# Tuning a nanobody against an allene oxide cyclase barrel-like protein

The starting design is a nanobody: QVQLQESGGGLVQAGGSLRLSCAASGQTDFIVIMGWFRQAPGKEREFVALIFLFFGRTYYADSVQGRFTISRDNAETTVYLQMNSLKPEDTAVYYCAAKALFRISPSGLFDYWGQGTQVTVSS

Its target is an allene oxide cyclase barrel-like domain-containing protein from Propionibacteriales: MTAVLGSAAAVCAFSIPAASANSPAQHFVQDATGDVLDCGSVVYSITSGSIKLVLHEGTSASGNTNVTGTVTTQAVVAKDEAGNVYSVRGTEWFGATENAQQGTFQATFTAELQVVAKGSGRVDNVKVMEHITIVNDNVNEFDFGTCVAP

Predicted structure:
Amino acid sequence: MTAVLGSAAAVCAFSIPAASANSPAQHFVQDATGDVLDCGSVVYSITSGSIKLVLHEGTSASGNTNVTGTVTTQAVVAKDEAGNVYSVRGTEWFGATENAQQGTFQATFTAELQVVAKGSGRVDNVKVMEHITIVNDNVNEFDFGTCVAP
Amino acid sequence: QVQLQESGGGLVQAGGSLRLSCAASGQTDFIVIMGWFRQAPGKEREFVALIFLFFGRTYYADSVQGRFTISRDNAETTVYLQMNSLKPEDTAVYYCAAKALFRISPSGLFDYWGQGTQVTVSS
Repeated sequence: MTAVLGSAAAVCAFSIPAASANSPAQHFVQDATGDVLDCGSVVYSITSGSIKLVLHEGTSASGNTNVTGTVTTQAVVAKDEAGNVYSVRGTEWFGATENAQQGTFQATFTAELQVVAKGSGRVDNVKVMEHITIVNDNVNEFDFGTCVAP
Repeated sequence: QVQLQESGGGLVQAGGSLRLSCAASGQTDFIVIMGWFRQAPGKEREFVALIFLFFGRTYYADSVQGRFTISRDNAETTVYLQMNSLKPEDTAVYYCAAKALFRISPSGLFDYWGQGTQVTVSS
């Protein structure tokens, strides 16, 4: 009853407006210059273009809070370490779910991006899935980043 | 690119308080998660607190629940860790970390890490 310690509600007072059921989609656009797609053996550095995020939040009938977001590329250009130039197109999706009664939080990040050279077509395909689960003080994560170099 | 800079560490007596800050700079608009981890000598880095920036949701390790509070500055990408009722076992280097969308890393969920700030709690 009394102290709502560690409650997400208490901290949300200082955040972007807390989600309510059926919140309208939020849209954000960011200059992507300076971003990096690091495939280990090949690093693609973004030199121009932007990315757009469309974000949704809602609460299910069971009381779970759900967030989904989609990131898409807009005219994104990259270069590798040798200076070769590519276009980057595709989507990153993320989803998060919180069940405050059970104290669980999950988030999944998935990307499918194509790296395309003029005259050569697709030279790489970046697939990543990352997952985080928090139950009390346990954080689990894994990464399946996959890049197909030319 | 994003740079993370921690500040606010130091020496404090048990039962005291400290407030850590982590300022993110650079291309920060698509940072979705920021958090605090800590590492004591000879131990693995452990989760302390996390904030999901778009909605301000917070999560804490059980060992700090009720004593530590993570928060953010709405105008800038800066997060804080308010640490109250400190215990000697809270002594560690505290690291800020961030996850950004449209960033692919070969390791781990978090894409960016700060250099760390020392917190020492004396008995």

All three binding loops (CDRs) lie against the target's strands. CDR1 sits near target Gln30, CDR2 reaches from target Leu55 to Phe105, and CDR3 covers hydrophobic side chains interspersed with glutamates. Numbering is sequential along each chain, rather than by an antibody scheme.

All structures and mutation effects here come from computational prediction, not measurement. Each candidate mutates the baseline, the best binder so far.

## Candidate 1

In CDR2, Arg57 forms a salt bridge with target Glu98. Does Arg57→Asp help or hurt?

Result: It is predicted to help and becomes the baseline. The pose shifts, placing Asp57 against target Thr65 and near the like-charged Glu57. These contacts do not explain the gain.

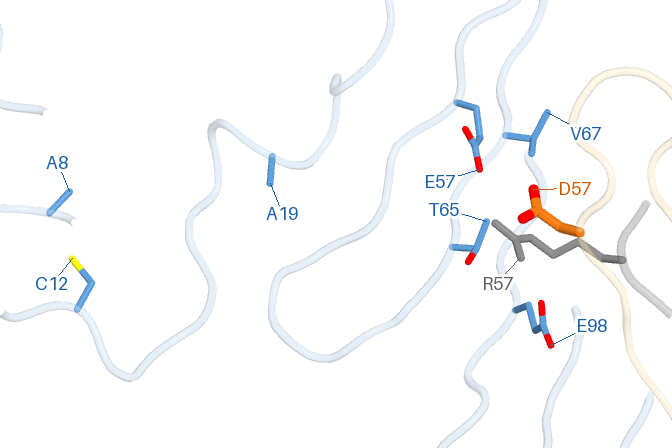
Arg57→Asp near target Glu57, Thr65 and Glu98, with the old side chain gray, the new orange and target residues blue. Dashes in these pictures mark polar contacts in a single prediction; the text follows the consensus of the predictions, so the two can differ.

## Candidate 2

In CDR3, Ser105 grazes target Glu130. Does Ser105→Asn weaken binding?

Result: No, predicted binding is about equivalent, and the baseline stays. Asn105 only brushes target Asp38, suggesting that neither side chain contributes much.

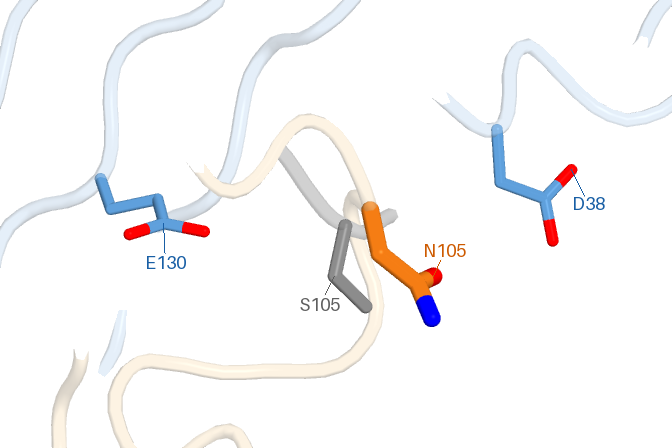
Ser105→Asn with target Asp38 and Glu130.

## Candidate 3

In CDR2, Phe54 and Phe55 meet target Leu55, Thr58 skims target Glu98, and Tyr59 hydrogen-bonds to target Gly103's backbone. Would you expect Phe54→Trp, Phe55→His, Thr58→Asn and Tyr59→Gln to aid engagement?

Result: No, they should hinder it and are dropped. His55 retains only target Val67, and Gln59 loses the hydrogen bond. Either loss could matter.

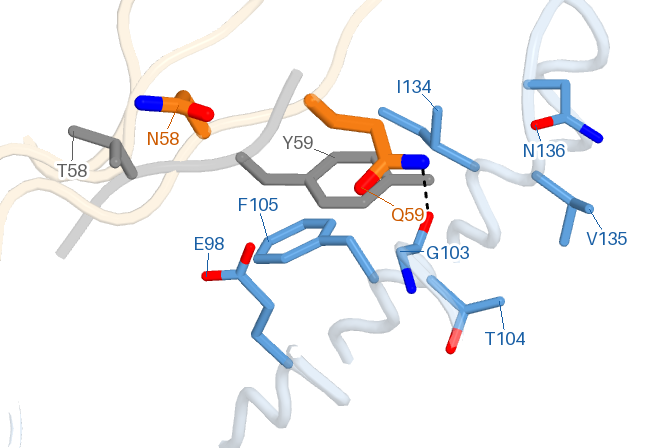
Tyr59→Gln and Thr58→Asn with target Glu98, Gly103 and Phe105.

## Candidate 4

Binder Phe30 touches target Ile51 and its neighbors, and Phe55 lies across target Leu55 and Val67. In CDR3, Leu101 meets target Val71, Phe94 and Phe109, while Ile104 meets target Val126 and Val128. Do Phe30→Leu, Phe55→Tyr, Leu101→Val and Ile104→Val help or hurt?

Result: They help in the prediction, and all enter the baseline. Leu30 keeps target Ile51, Tyr55 hydrogen-bonds to target Leu55's backbone, Val101 meets target Val71 and Glu92, and Val104 reaches target Leu37. Smaller hydrophobic groups may fit better, but no mutation can be credited alone.

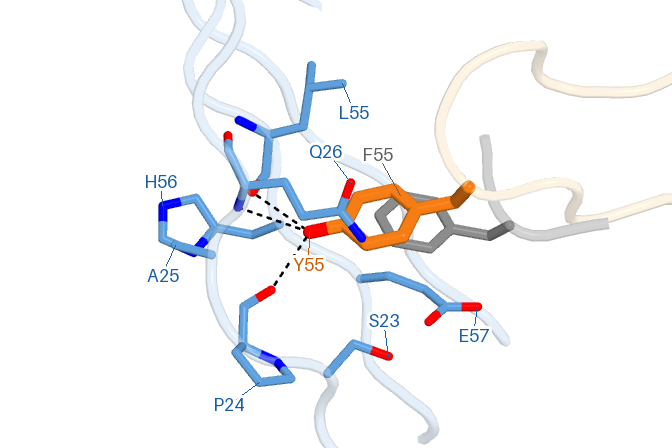
Phe55→Tyr with target Gln26, Leu55, His56 and Glu57.

## Candidate 5

Binder Phe54 and Tyr55 cover target Leu55, Asp57 adjoins target Glu57, and CDR3's Leu109 donates a backbone hydrogen bond to target Glu141. Do Phe54→Ser, Tyr55→Leu, Asp57→Asn and Leu109→Pro make a weaker binder?

Result: Yes, far weaker by prediction, so the baseline holds. Asn57 hydrogen-bonds to target Glu57, but Ser54 and binder Leu55 shed hydrophobic contacts, and proline cannot donate the backbone bond. The losses probably add up.

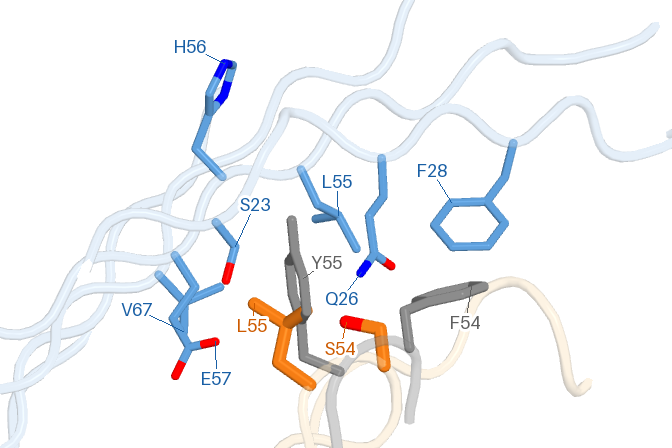
Tyr55→Leu and Phe54→Ser with target Phe28, Leu55 and Val67.

## Candidate 6

In CDR2, Leu50 rests against target Phe105. Should Leu50→Ala help the binder engage?

Result: No, it should greatly hinder engagement and is discarded. Ala50 makes no stable contact, binder Phe52 loses target Phe105, and Tyr59 loses its bond to target Gly103. Leucine seems to support the surrounding cluster.

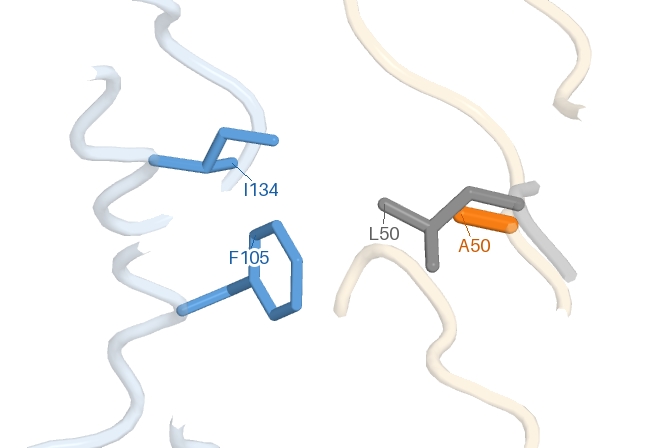
Leu50→Ala with target Phe105 and Ile134.

## Candidate 7

Binder Gln27 touches target Gly34, Ile33 and Leu109 share target Phe109, and Leu50 meets target Phe105. Do Gln27→Arg, Ile33→Phe, Leu50→Ala and Leu109→Thr help or hurt?

Result: They hurt predicted binding and are dropped. Arg27 and Thr109 hydrogen-bond to target Thr33 and Glu141, respectively, while Ala50 again loses contact. Phe33 reaches target Phe105, perhaps compensating in part.

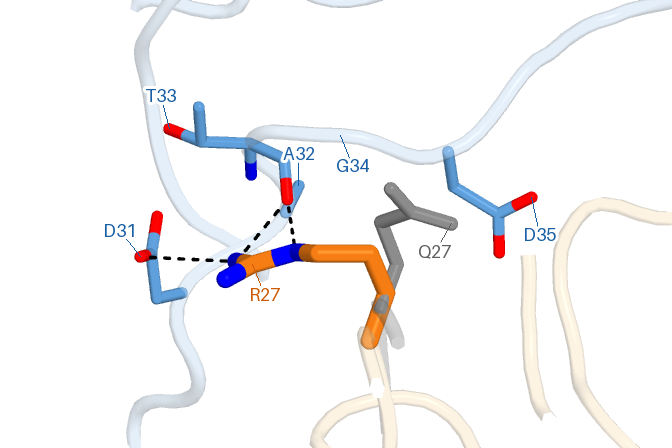
Gln27→Arg with target Thr33, Gly34 and Asp35.

## Candidate 8

Binder Asp29, Tyr55, Asp57 and Val101 contact target Gln30, Leu55, Glu57 and Val71, respectively. Do Asp29→Leu, Tyr55→Phe, Asp57→Arg and Val101→Leu weaken binding?

Result: Yes, modelled binding is weaker, and the baseline stands. Arg57 pairs with target Glu57 and Leu101 adds packing, but the pose shifts. Lost hydrogen bonds from binder positions 55 and 59 may contribute.

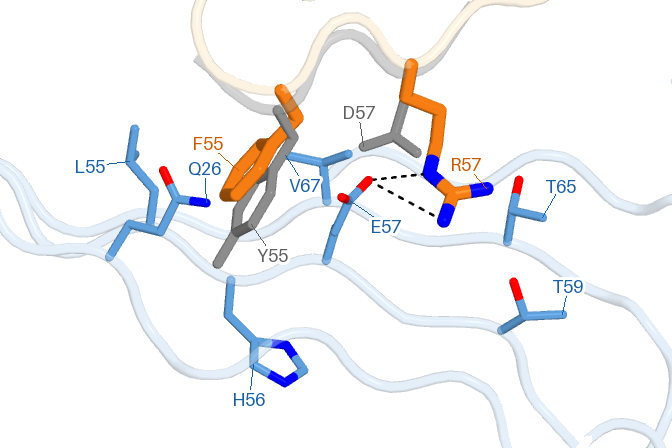
Tyr55→Phe and Asp57→Arg with target Leu55, Glu57 and Thr65.

## Candidate 9

In CDR2, Phe52 nestles against target Val67, Ala96 and Phe105. Would you expect Phe52→His to improve engagement?

Result: No, engagement should suffer, so Phe52 stays. Histidine keeps target Val67 and Phe105 but loses Ala96. Its smaller, polar ring probably suits this hydrophobic patch less well.

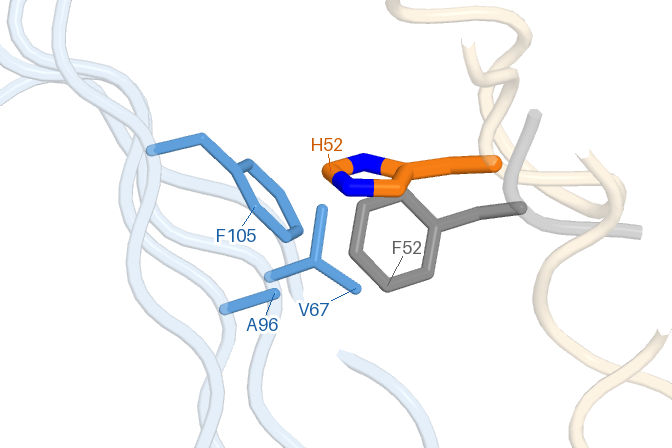
Phe52→His with target Val67, Ala96 and Phe105.

## Candidate 10

Binder Tyr55 spans target Gln26, Leu55, His56, Glu57 and Val67. Does Tyr55→Lys help or hurt?

Result: It is predicted to hurt badly and is rejected. Lys55 touches only target Glu57, forming a salt bridge that apparently cannot replace the lost packing.

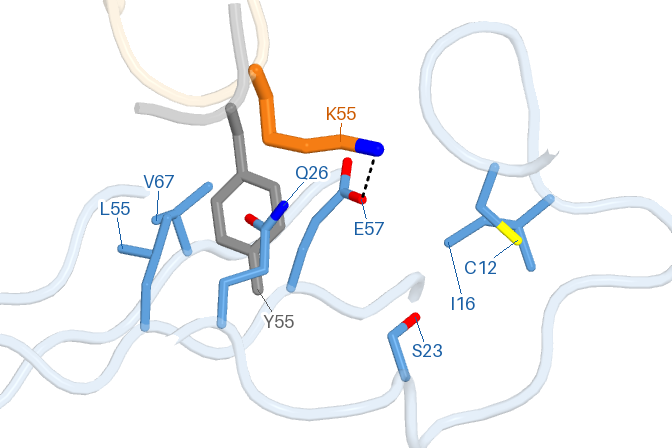
Tyr55→Lys with target Leu55, Glu57 and Val67.

## Candidate 11

Besides covering that patch, Tyr55 hydrogen-bonds to target Leu55's backbone. Does Tyr55→Ile make a weaker binder?

Result: No, predicted binding is in fact stronger, and this becomes the baseline. Ile55 keeps just target Leu55 and Val67, suggesting that these hydrophobic contacts matter more than the hydrogen bond. Binder Lys99 also gains a salt bridge to target Glu92.

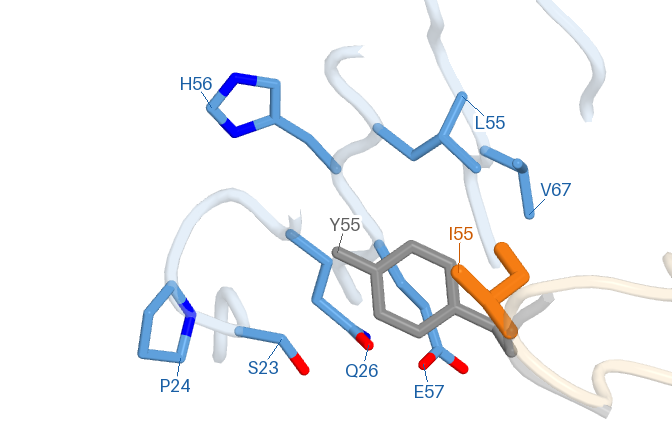
Tyr55→Ile with target Gln26, Leu55 and Val67.

## Candidate 12

In CDR3, Lys99 pairs with target Glu92 and Glu130 and leans on target Phe109. Should Lys99→Asp aid engagement?

Result: No, it should severely hinder engagement, so Lys99 stays. Asp99 loses both salt bridges and sits near target Glu130, probably turning attraction into repulsion.

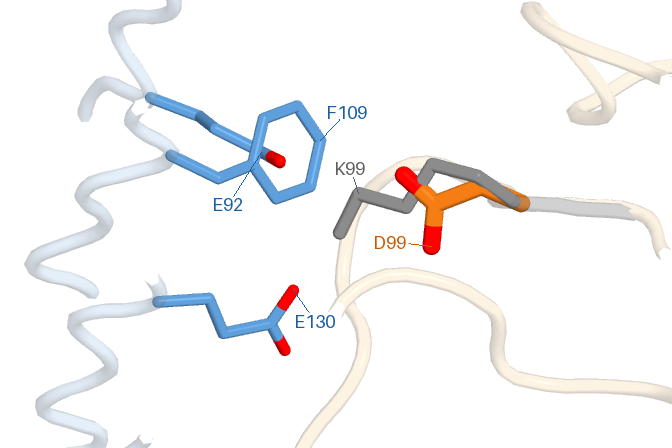
Lys99→Asp with target Glu92, Phe109 and Glu130.

## Candidate 13

Binder Ile33, Asp57 and Val101 touch target Phe109, Glu57 and Val71, respectively, while Ser107 grazes target Asp143. Do Ile33→Pro, Asp57→Arg, Val101→Leu and Ser107→Pro help or hurt?

Result: They sharply hurt computed binding and are discarded. Arg57 gains a salt bridge and Leu101 more packing, but binder Tyr59 loses its bonds to the target backbone. The prolines may also strain the loops, though no cause is isolated.

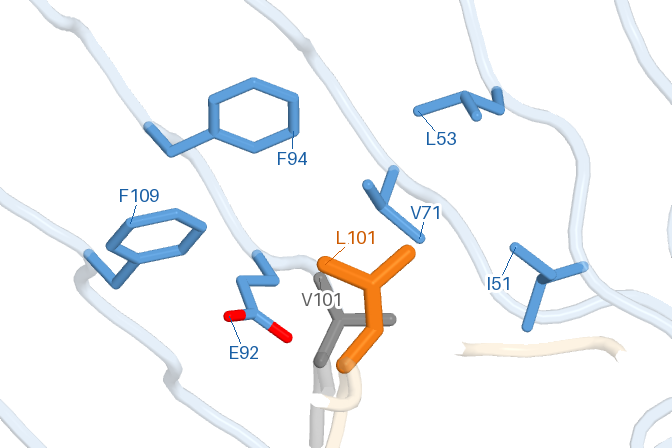
Val101→Leu with target Val71, Glu92, Phe94 and Phe109.

## Candidate 14

Binder Val32 meets target Phe109, Leu50 and Tyr59 share target Phe105, and Val104 touches target Leu37, Val126 and Cys147. Do Val32→Ala, Leu50→Gln, Tyr59→Thr and Val104→Ala weaken binding?

Result: Yes, binding is expected to be much weaker, and the baseline holds. Gln50 and Thr59 still touch target Phe105, but tyrosine's hydrogen bonds vanish. Both alanines lose packing, though Ala104 gains a backbone bond to target Asp38. Reduced hydrophobic coverage is a plausible cause.

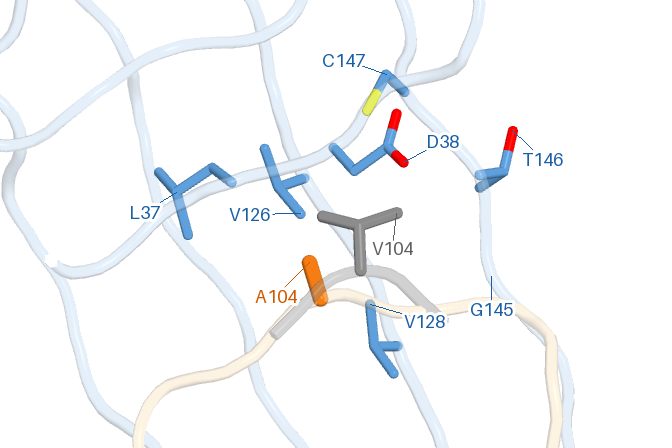
Val104→Ala with target Leu37, Asp38, Val126 and Cys147.

## Candidate 15

Binder Leu109 lies against target Phe109, Glu130 and Ile132. Would you expect Leu109→Ser to help engagement?

Result: No, it should hinder engagement and is dropped. Serine adds a hydrogen bond to target Glu141 but loses target Phe109 and Glu130, suggesting that hydrophobic bulk is worth more here.

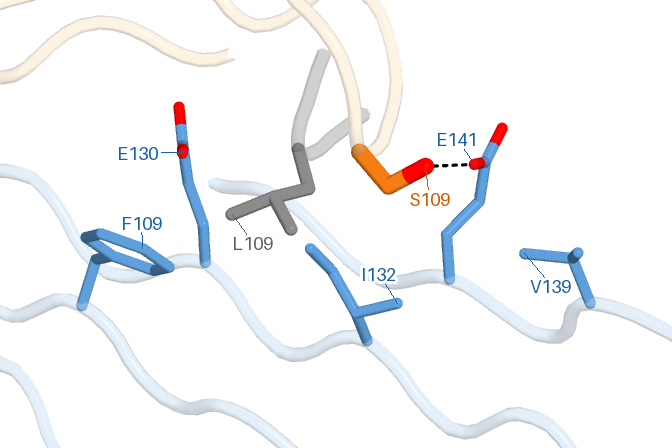
Leu109→Ser with target Phe109, Ile132 and Glu141.

## Candidate 16

In CDR1, Asp29 bonds through its backbone to target Gln30 and sits near target Asp31. Does Asp29→Asn help or hurt?

Result: Neither, by prediction, so the baseline stays. Asn29 keeps that bond and adds one to target Asp31's backbone. The like-charge pairing apparently costs little.

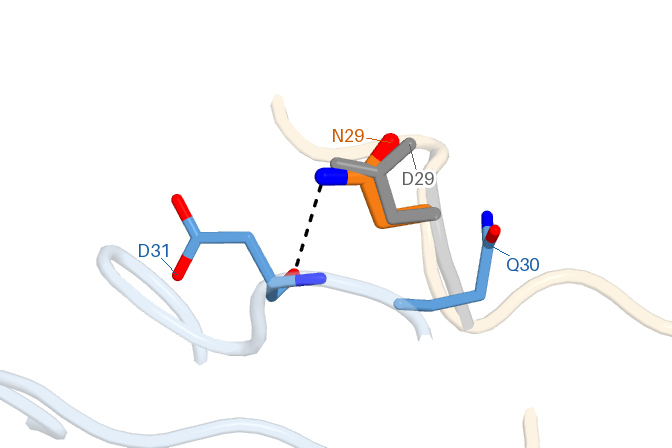
Asp29→Asn with target Gln30 and Asp31.

## What this target wants

The best design is candidate 11: QVQLQESGGGLVQAGGSLRLSCAASGQTDLIVIMGWFRQAPGKEREFVALIFLFIGDTYYADSVQGRFTISRDNAETTVYLQMNSLKPEDTAVYYCAAKAVFRVSPSGLFDYWGQGTQVTVSS

It carries Phe30→Leu, Phe55→Ile, Arg57→Asp, Leu101→Val and Ile104→Val. Its interface is confidently modelled and predicted to be far better than the starting one.

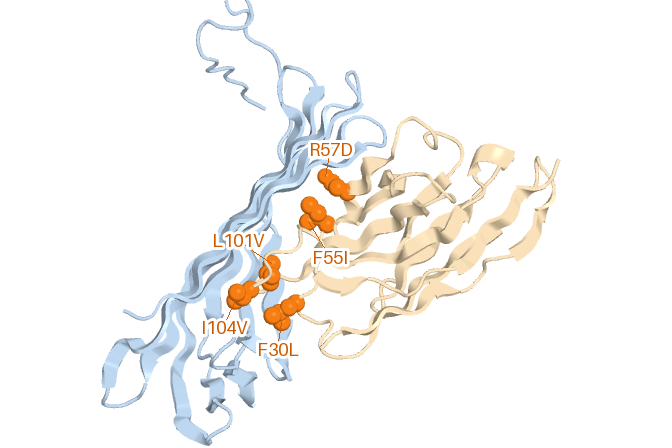
The final complex, with the target pale blue, the binder pale orange and side chains that differ from the start as orange spheres.

In CDR2, the predictions favor hydrophobic coverage: Leu50 and aromatic Phe52 against target Phe105, and Ile55 against target Leu55 and Val67. They prefer Asp to Arg at binder position 57, for unclear reasons. In CDR3, they favor positive Lys99 between target Glu92 and Glu130, and bulky Leu109 against target Phe109 and Ile132.

Binder Phe54, Tyr59 and Phe102 also make broad contacts, though none is tested alone, and Leu30, Val101 and Val104 are supported only as part of a group. Binder positions 29 and 105 tolerate asparagine.

The predictions disfavor shrinking Leu50 to alanine, placing an acid at binder position 99, and trading hydrophobic packing for an extra salt bridge or hydrogen bond.